# Editing a minibinder against a Nocardia oxidase family protein

The target is a pyridoxamine 5'-phosphate oxidase family protein from Nocardia.

Target sequence: MAGSEETPASGAGTRLTVGIERAEALRLLAAAPFGRIVFTHDALPAVRPVNHVIGADGSIVFCTRLSAGLVPASGRSVIVAYQADDIDPVRRTGWSVLAIGPAHTIAAGELAAEYARRLGTWDDPAGAVLGMEPTLVSGTRMIEEAAV

Starting binder: DDDDDDDDDDDDEKLARHLKLAFAFNGAALEIMINDLNNLIIEYKEAKDDGDDNAEELKEQVKAVKKLIIQYVQQLIDAIEKLIRRHRRRRRR

Every structure and binding outcome here was predicted by computer, and none has been measured.

## Contacts along the two helices

Round 1 made p.Phe25Asp and p.Asp36His in the binder's first helix, where Phe25 rested on target Pro45 and Asp36 on target Leu136. Next to the starting design, which served as the template, the variant was predicted to bind worse and was dropped. Both new residues kept those partners, and binder Ala79 reached target Ala43. A small, charged aspartate may cover a proline less well than an aromatic ring does.

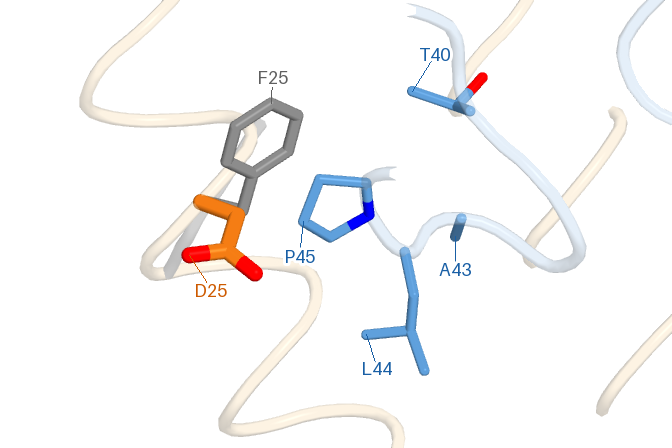
The edit p.Phe25Asp near target Ala43, Leu44 and Pro45, with the old side chain gray, the new one orange and target residues blue. Here and below, any dashes link polar atoms that lie close in one sampled model; the description keeps to bonds found in a majority of the models.

Round 2 paired p.Leu21Phe with p.Gln75Trp. Leu21 grazed target Leu44, while Gln75, in the second helix, lay against target Ile79 and hydrogen-bonded to its backbone. From what the model said, the pair likely diminished binding greatly. The binder could not be placed reliably, so bulky rings and a lost hydrogen bond were only suspects.

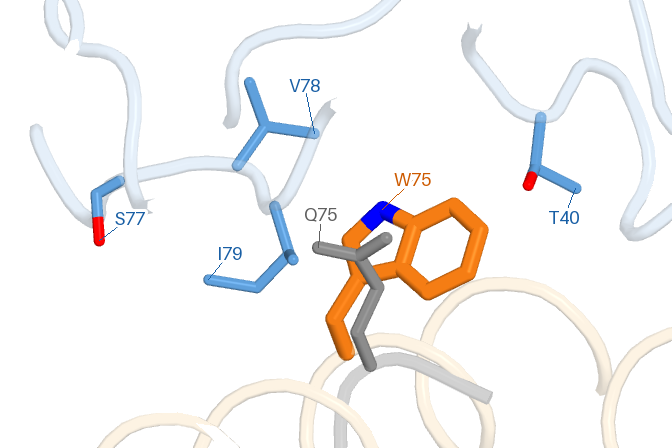
The edit p.Gln75Trp beside target Ser77, Val78 and Ile79.

Round 3 tried p.Gln61Leu and p.Ala64Gly, at residues that only brushed target Arg22 and Thr135, respectively. The predicted verdict was no real gain or loss, and the template stayed. Leu61 settled against Arg22, Gly64 remained marginal, and binder Ala79 met target Ala43. These peripheral changes may have mattered little, or offset each other.

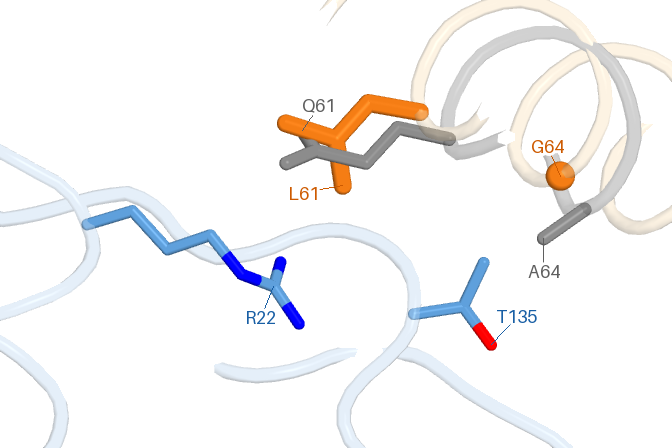
The edits p.Gln61Leu and p.Ala64Gly with target Arg22 and Thr135.

## Hydrogen bonds to the target backbone

Round 4 combined p.His18Leu and p.Gln75Asn. His18 hydrogen-bonded to the backbone of target Asp42 and leaned on target Leu44, while Gln75 held the backbone of target Ile79. Compared with the template, the variant was predicted to bind far worse. No trustworthy complex emerged. Leucine's side chain cannot hydrogen-bond and asparagine is a carbon shorter than glutamine, so both links may have failed.

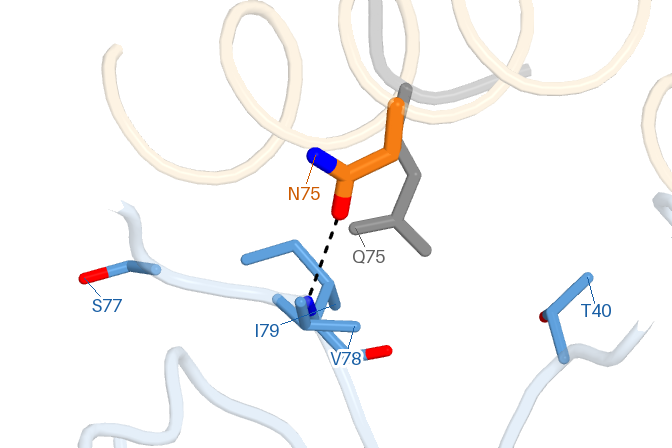
The edit p.Gln75Asn near target Ser77, Val78 and Ile79.

Round 5 brought p.His18Asp, at the residue bonded to target Asp42, and p.Ala79Ile, at one just within reach of target Ala43. The model suggested that binding likely fell sharply. It left the binder's position uncertain. Asp18 would put negative charge near Asp42, and the branched Ile79 might crowd the same target loop.

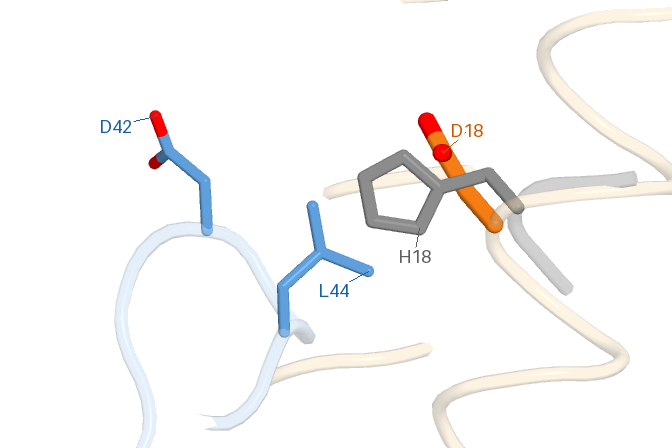
The edit p.His18Asp with target Asp42 and Leu44.

Round 6 introduced p.Asn26Tyr and p.Gln71Glu. Asn26 hydrogen-bonded to the backbone of target Ala43, and Gln71 sat against target Ile79. This variant was one to drop, with far weaker predicted binding. Tyr26 touched target Thr40 and Ala43 but lacked the hydrogen bond, Glu71 stayed on Ile79, and binder Ala79 also met Ala43. The extra packing apparently could not offset the lost bond, the new charge beside a hydrophobic residue, or both.

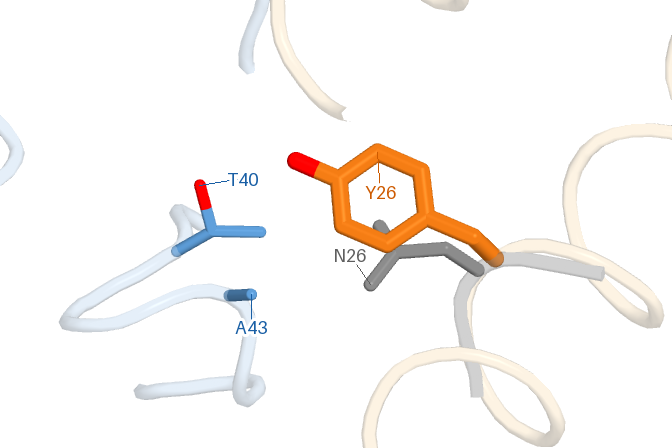
The edit p.Asn26Tyr with target Thr40 and Ala43.

Round 7 made p.His18Lys and p.Gln75Met, replacing the residues bonded to the backbone at target Asp42 and Ile79. Against the template, modelled binding was much worse. Lys18 still touched target Leu44, and Met75 covered target Val78 and Ile79. Binder Asp78 gained a salt bridge to target Arg76, and binder Ala79 contacted target Ala43. Yet both backbone bonds were gone, suggesting that they mattered more than the added contacts.

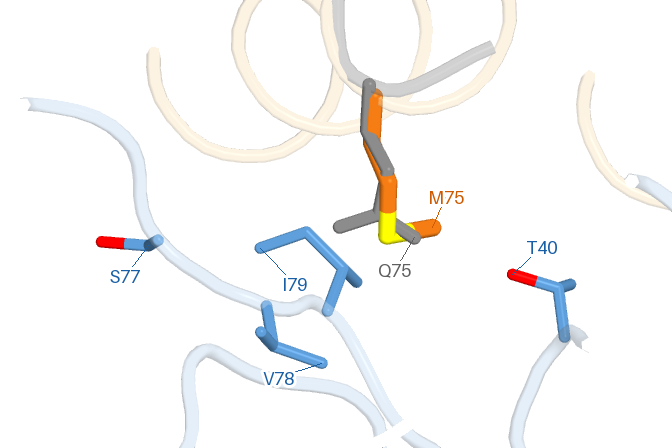
The edit p.Gln75Met beside target Ser77, Val78 and Ile79.

Round 8 put p.His18Leu and p.Gln75Phe at those same hydrogen-bonding positions. According to the model, the pair likely weakened binding severely. No dependable arrangement was found. Neither new side chain can donate a hydrogen bond, a plausible cause, though their separate effects remained unknown.

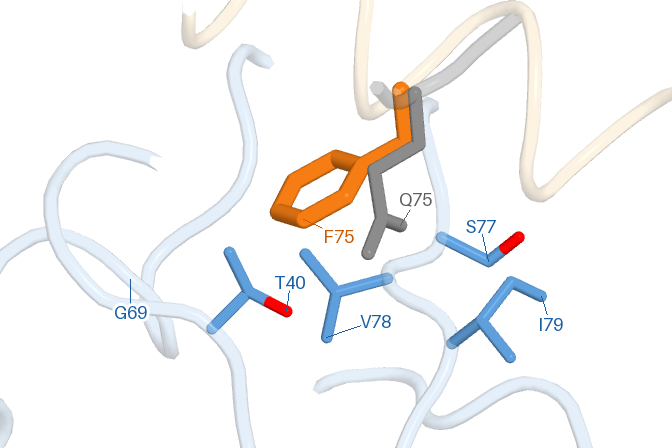
The edit p.Gln75Phe near target Ser77, Val78 and Ile79.

## Around target Arg22 and the Ala43 loop

Round 9 tested p.Leu21Asp and p.Gln61Arg, where the old residues made only glancing contact with target Leu44 and Arg22, respectively. The variant was a keeper, predicted to bind better, and became the template with both edits. Asp21 still only skimmed Leu44, and Arg61 placed a positive charge near the positive Arg22, which would ordinarily be unfavorable. The contacts did not explain the gain.

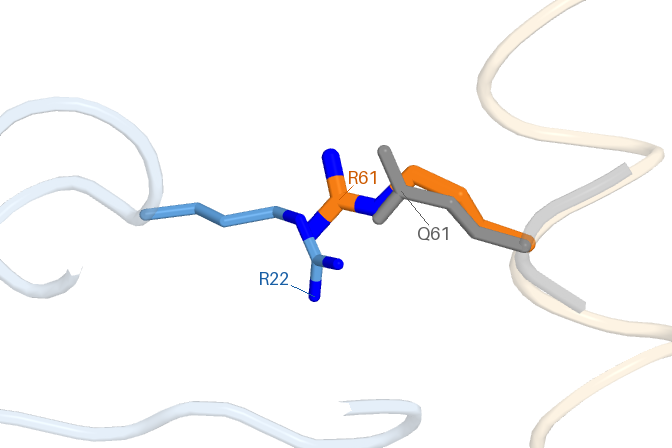
The edit p.Gln61Arg with target Arg22.

Round 10 applied p.Asn26Ser and p.Leu83Met. Asn26 bonded to the backbone of target Ala43, and Leu83 lay against target Asp42. Next to the new template, the variant was expected to bind worse and was set aside. Met83 kept its contact, but Ser26 hardly reached Ala43. Serine was probably too short to preserve the hydrogen bond.

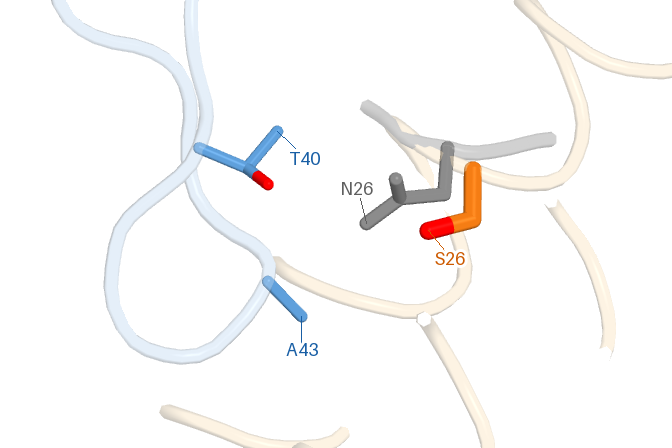
The edit p.Asn26Ser with target Thr40 and Ala43.

Round 11 joined p.Asn26Arg with p.Ile80Met. Both old residues faced target Ala43, Asn26 through its hydrogen bond and Ile80 only faintly. From the model's estimate, these edits likely cost a great deal of binding. The predicted complex was too uncertain to interpret. Arginine can donate hydrogen bonds, but may have been too long for this spot.

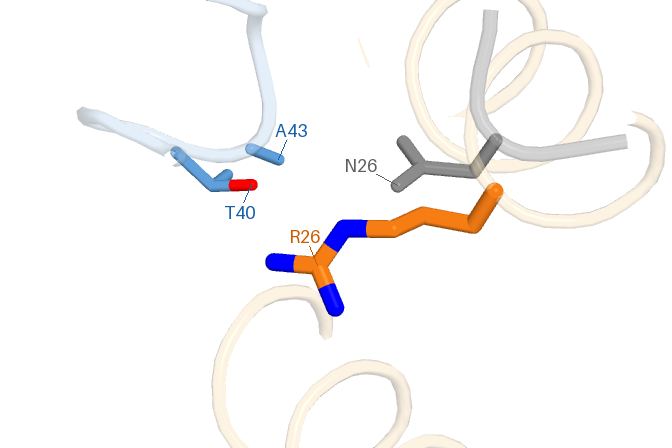
The edit p.Asn26Arg near target Thr40 and Ala43.

## The hydrophobic patch and surrounding contacts

Round 12 made p.Leu68Arg and p.Gln71Arg. Leu68 nestled among target Ile79, Ile100, Gly101 and Thr135, with Gln71 also on Ile79. The variant was dropped, its predicted binding far worse. The model found no convincing placement. Pressing long, charged side chains onto a largely nonpolar surface probably carried a heavy cost in shedding their water.

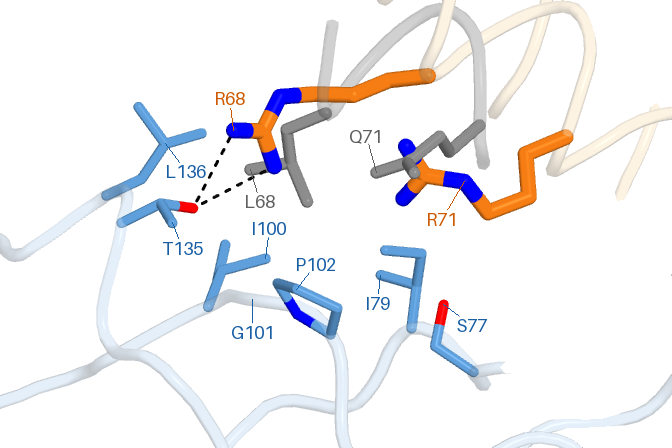
The edits p.Leu68Arg and p.Gln71Arg with target Ile79, Ile100, Gly101 and Thr135.

Round 13 tried p.Phe25Tyr and p.Asp36Ala, at the residues resting on target Pro45 and Leu136, respectively. Relative to the template, the variant was predicted to bind better, and both edits were carried forward. Tyr25 kept Pro45 and extended to target Thr40. Ala36 stayed on Leu136, which binder Val65 and Leu68 now contacted as they had in the starting design. Tyrosine's longer reach may have helped, as may removing a charge beside Leu136, but neither edit was tested alone.

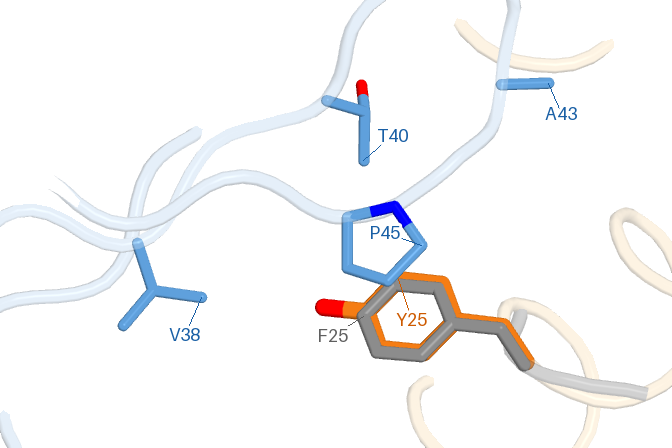
The edit p.Phe25Tyr with target Val38, Thr40, Ala43 and Pro45.

Round 14 paired p.Gln71Leu with p.Arg92Ala. In this template, Gln71 touched target Ile79 and hydrogen-bonded to target Ser77, while Arg92 had no lasting target contact. The model indicated that the pair likely had little effect on binding, so the template stood. Leu71 lost the bond but kept Ile79, and Ala92 stayed clear. A better nonpolar match may have compensated for the bond.

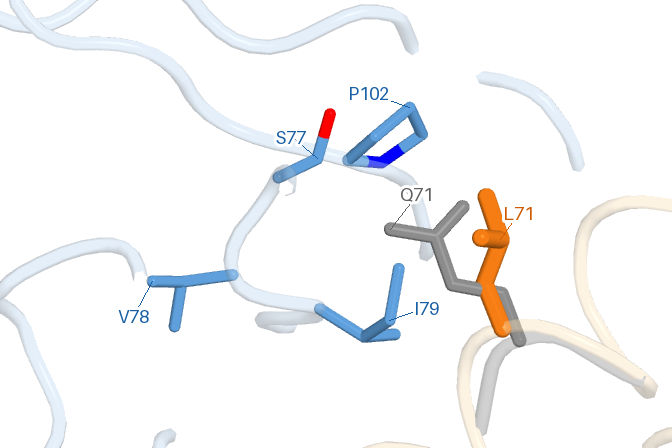
The edit p.Gln71Leu with target Ser77, Val78 and Ile79.

Round 15 combined p.Ile70Ala and p.Leu76Phe. Ile70 made no consistent target contact, and Leu76 just brushed target Ala43. The prediction was essentially no gain and no loss, and neither edit was kept. Ala70 remained out of contact and Phe76 pressed on Ala43, but binder Asp78 lost the template's salt bridge to target Arg76. Those changes may have cancelled out.

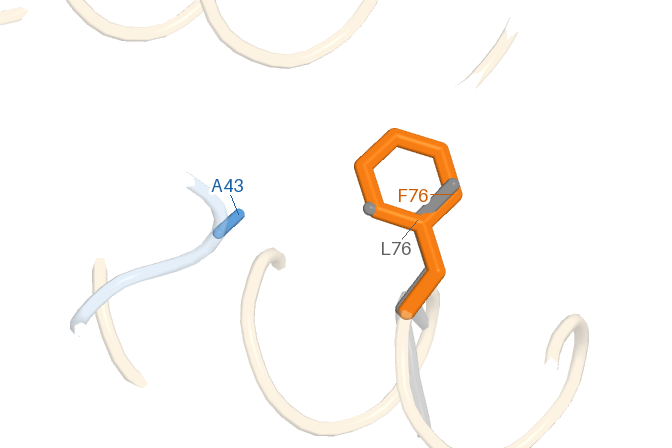
The edit p.Leu76Phe with target Ala43.

Round 16 introduced p.Asn26Trp and p.Leu68Ile. Asn26 bonded to the backbone of target Ala43, and Leu68 spanned target Ile79, Ile100, Gly101, Thr135 and Leu136. Beside the template, the variant was computed to bind far worse. Trp26 preserved the bond and lay against Ala43, but Ile68 lost Gly101 and Leu136. Binder Tyr25, Asp78 and Leu83 also lost target Thr40, Arg76 and Asp42, respectively. Tryptophan's bulk or isoleucine's different branching may have unseated the helices.

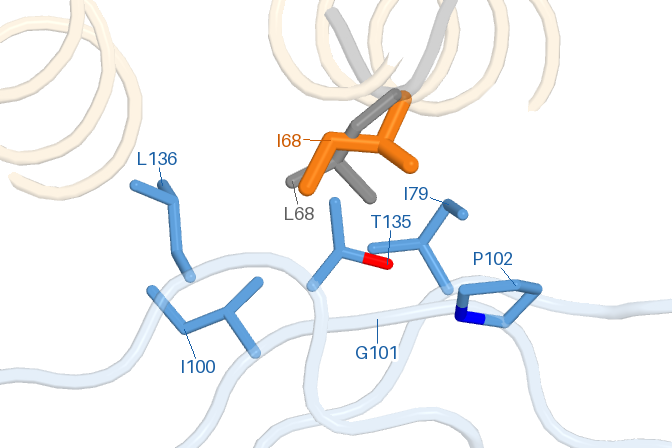
The edit p.Leu68Ile among target Ile79, Ile100, Gly101, Thr135 and Leu136.

Round 17 made p.Asp52Ala, in the binder's loop with no steady hold on the target, and p.Gln71Leu, at the residue contacting target Ser77 and Ile79. By the model's account, binding was likely about unchanged, and the template stayed. Ala52 found no partner, and Leu71 again kept only Ile79, reinforcing the inference that the Ser77 bond was dispensable.

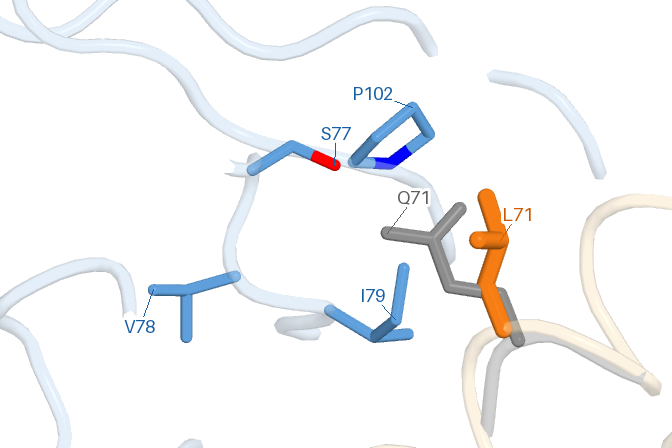
The edit p.Gln71Leu beside target Ser77, Val78 and Ile79.

## What the predictions favor

The best design came from round 13 and carried p.Leu21Asp, p.Phe25Tyr, p.Asp36Ala and p.Gln61Arg. It had a confidently modelled interface and was predicted to bind better than the starting design.

Final binder: DDDDDDDDDDDDEKLARHLKDAFAYNGAALEIMINALNNLIIEYKEAKDDGDDNAEELKERVKAVKKLIIQYVQQLIDAIEKLIRRHRRRRRR

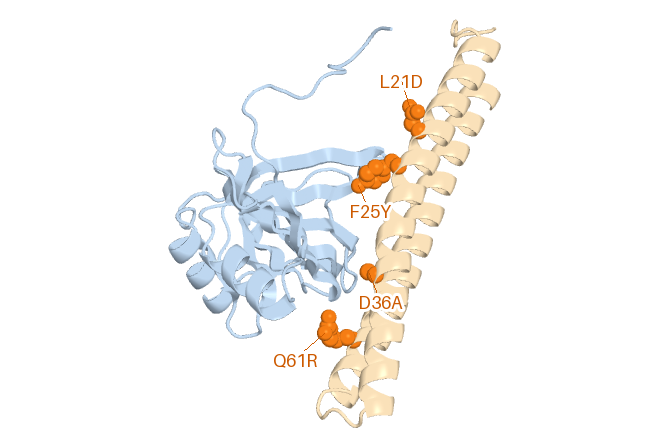
The final complex, with the target pale blue, the binder pale orange and side chains that differ from the start as orange spheres.

The predictions favored polar side chains sized to reach the target's backbone: binder His18 to Asp42, Asn26 to Ala43 and Gln75 to Ile79. Every variant that replaced one fared worse, although always alongside a second edit.

They also favored nonpolar cover for the target's Ile79, Ile100 and Leu136 patch, centered on binder Leu68 and supported by Met33, Ala36, Val65 and Tyr72. Binder position 25 appeared to suit an aromatic ring over target Pro45, and position 71 accepted glutamine or leucine. Binder Asp78 and Arg86 supplied salt bridges to target Arg76 and Asp42, though neither was edited. Binder Asp21 and Arg61 helped as a pair, for unclear reasons.

The changes to avoid, on this computed evidence, were new charges at binder positions 25, 68 and 71, reshaping Leu68, and trading a well-fitted backbone hydrogen bond for extra bulk.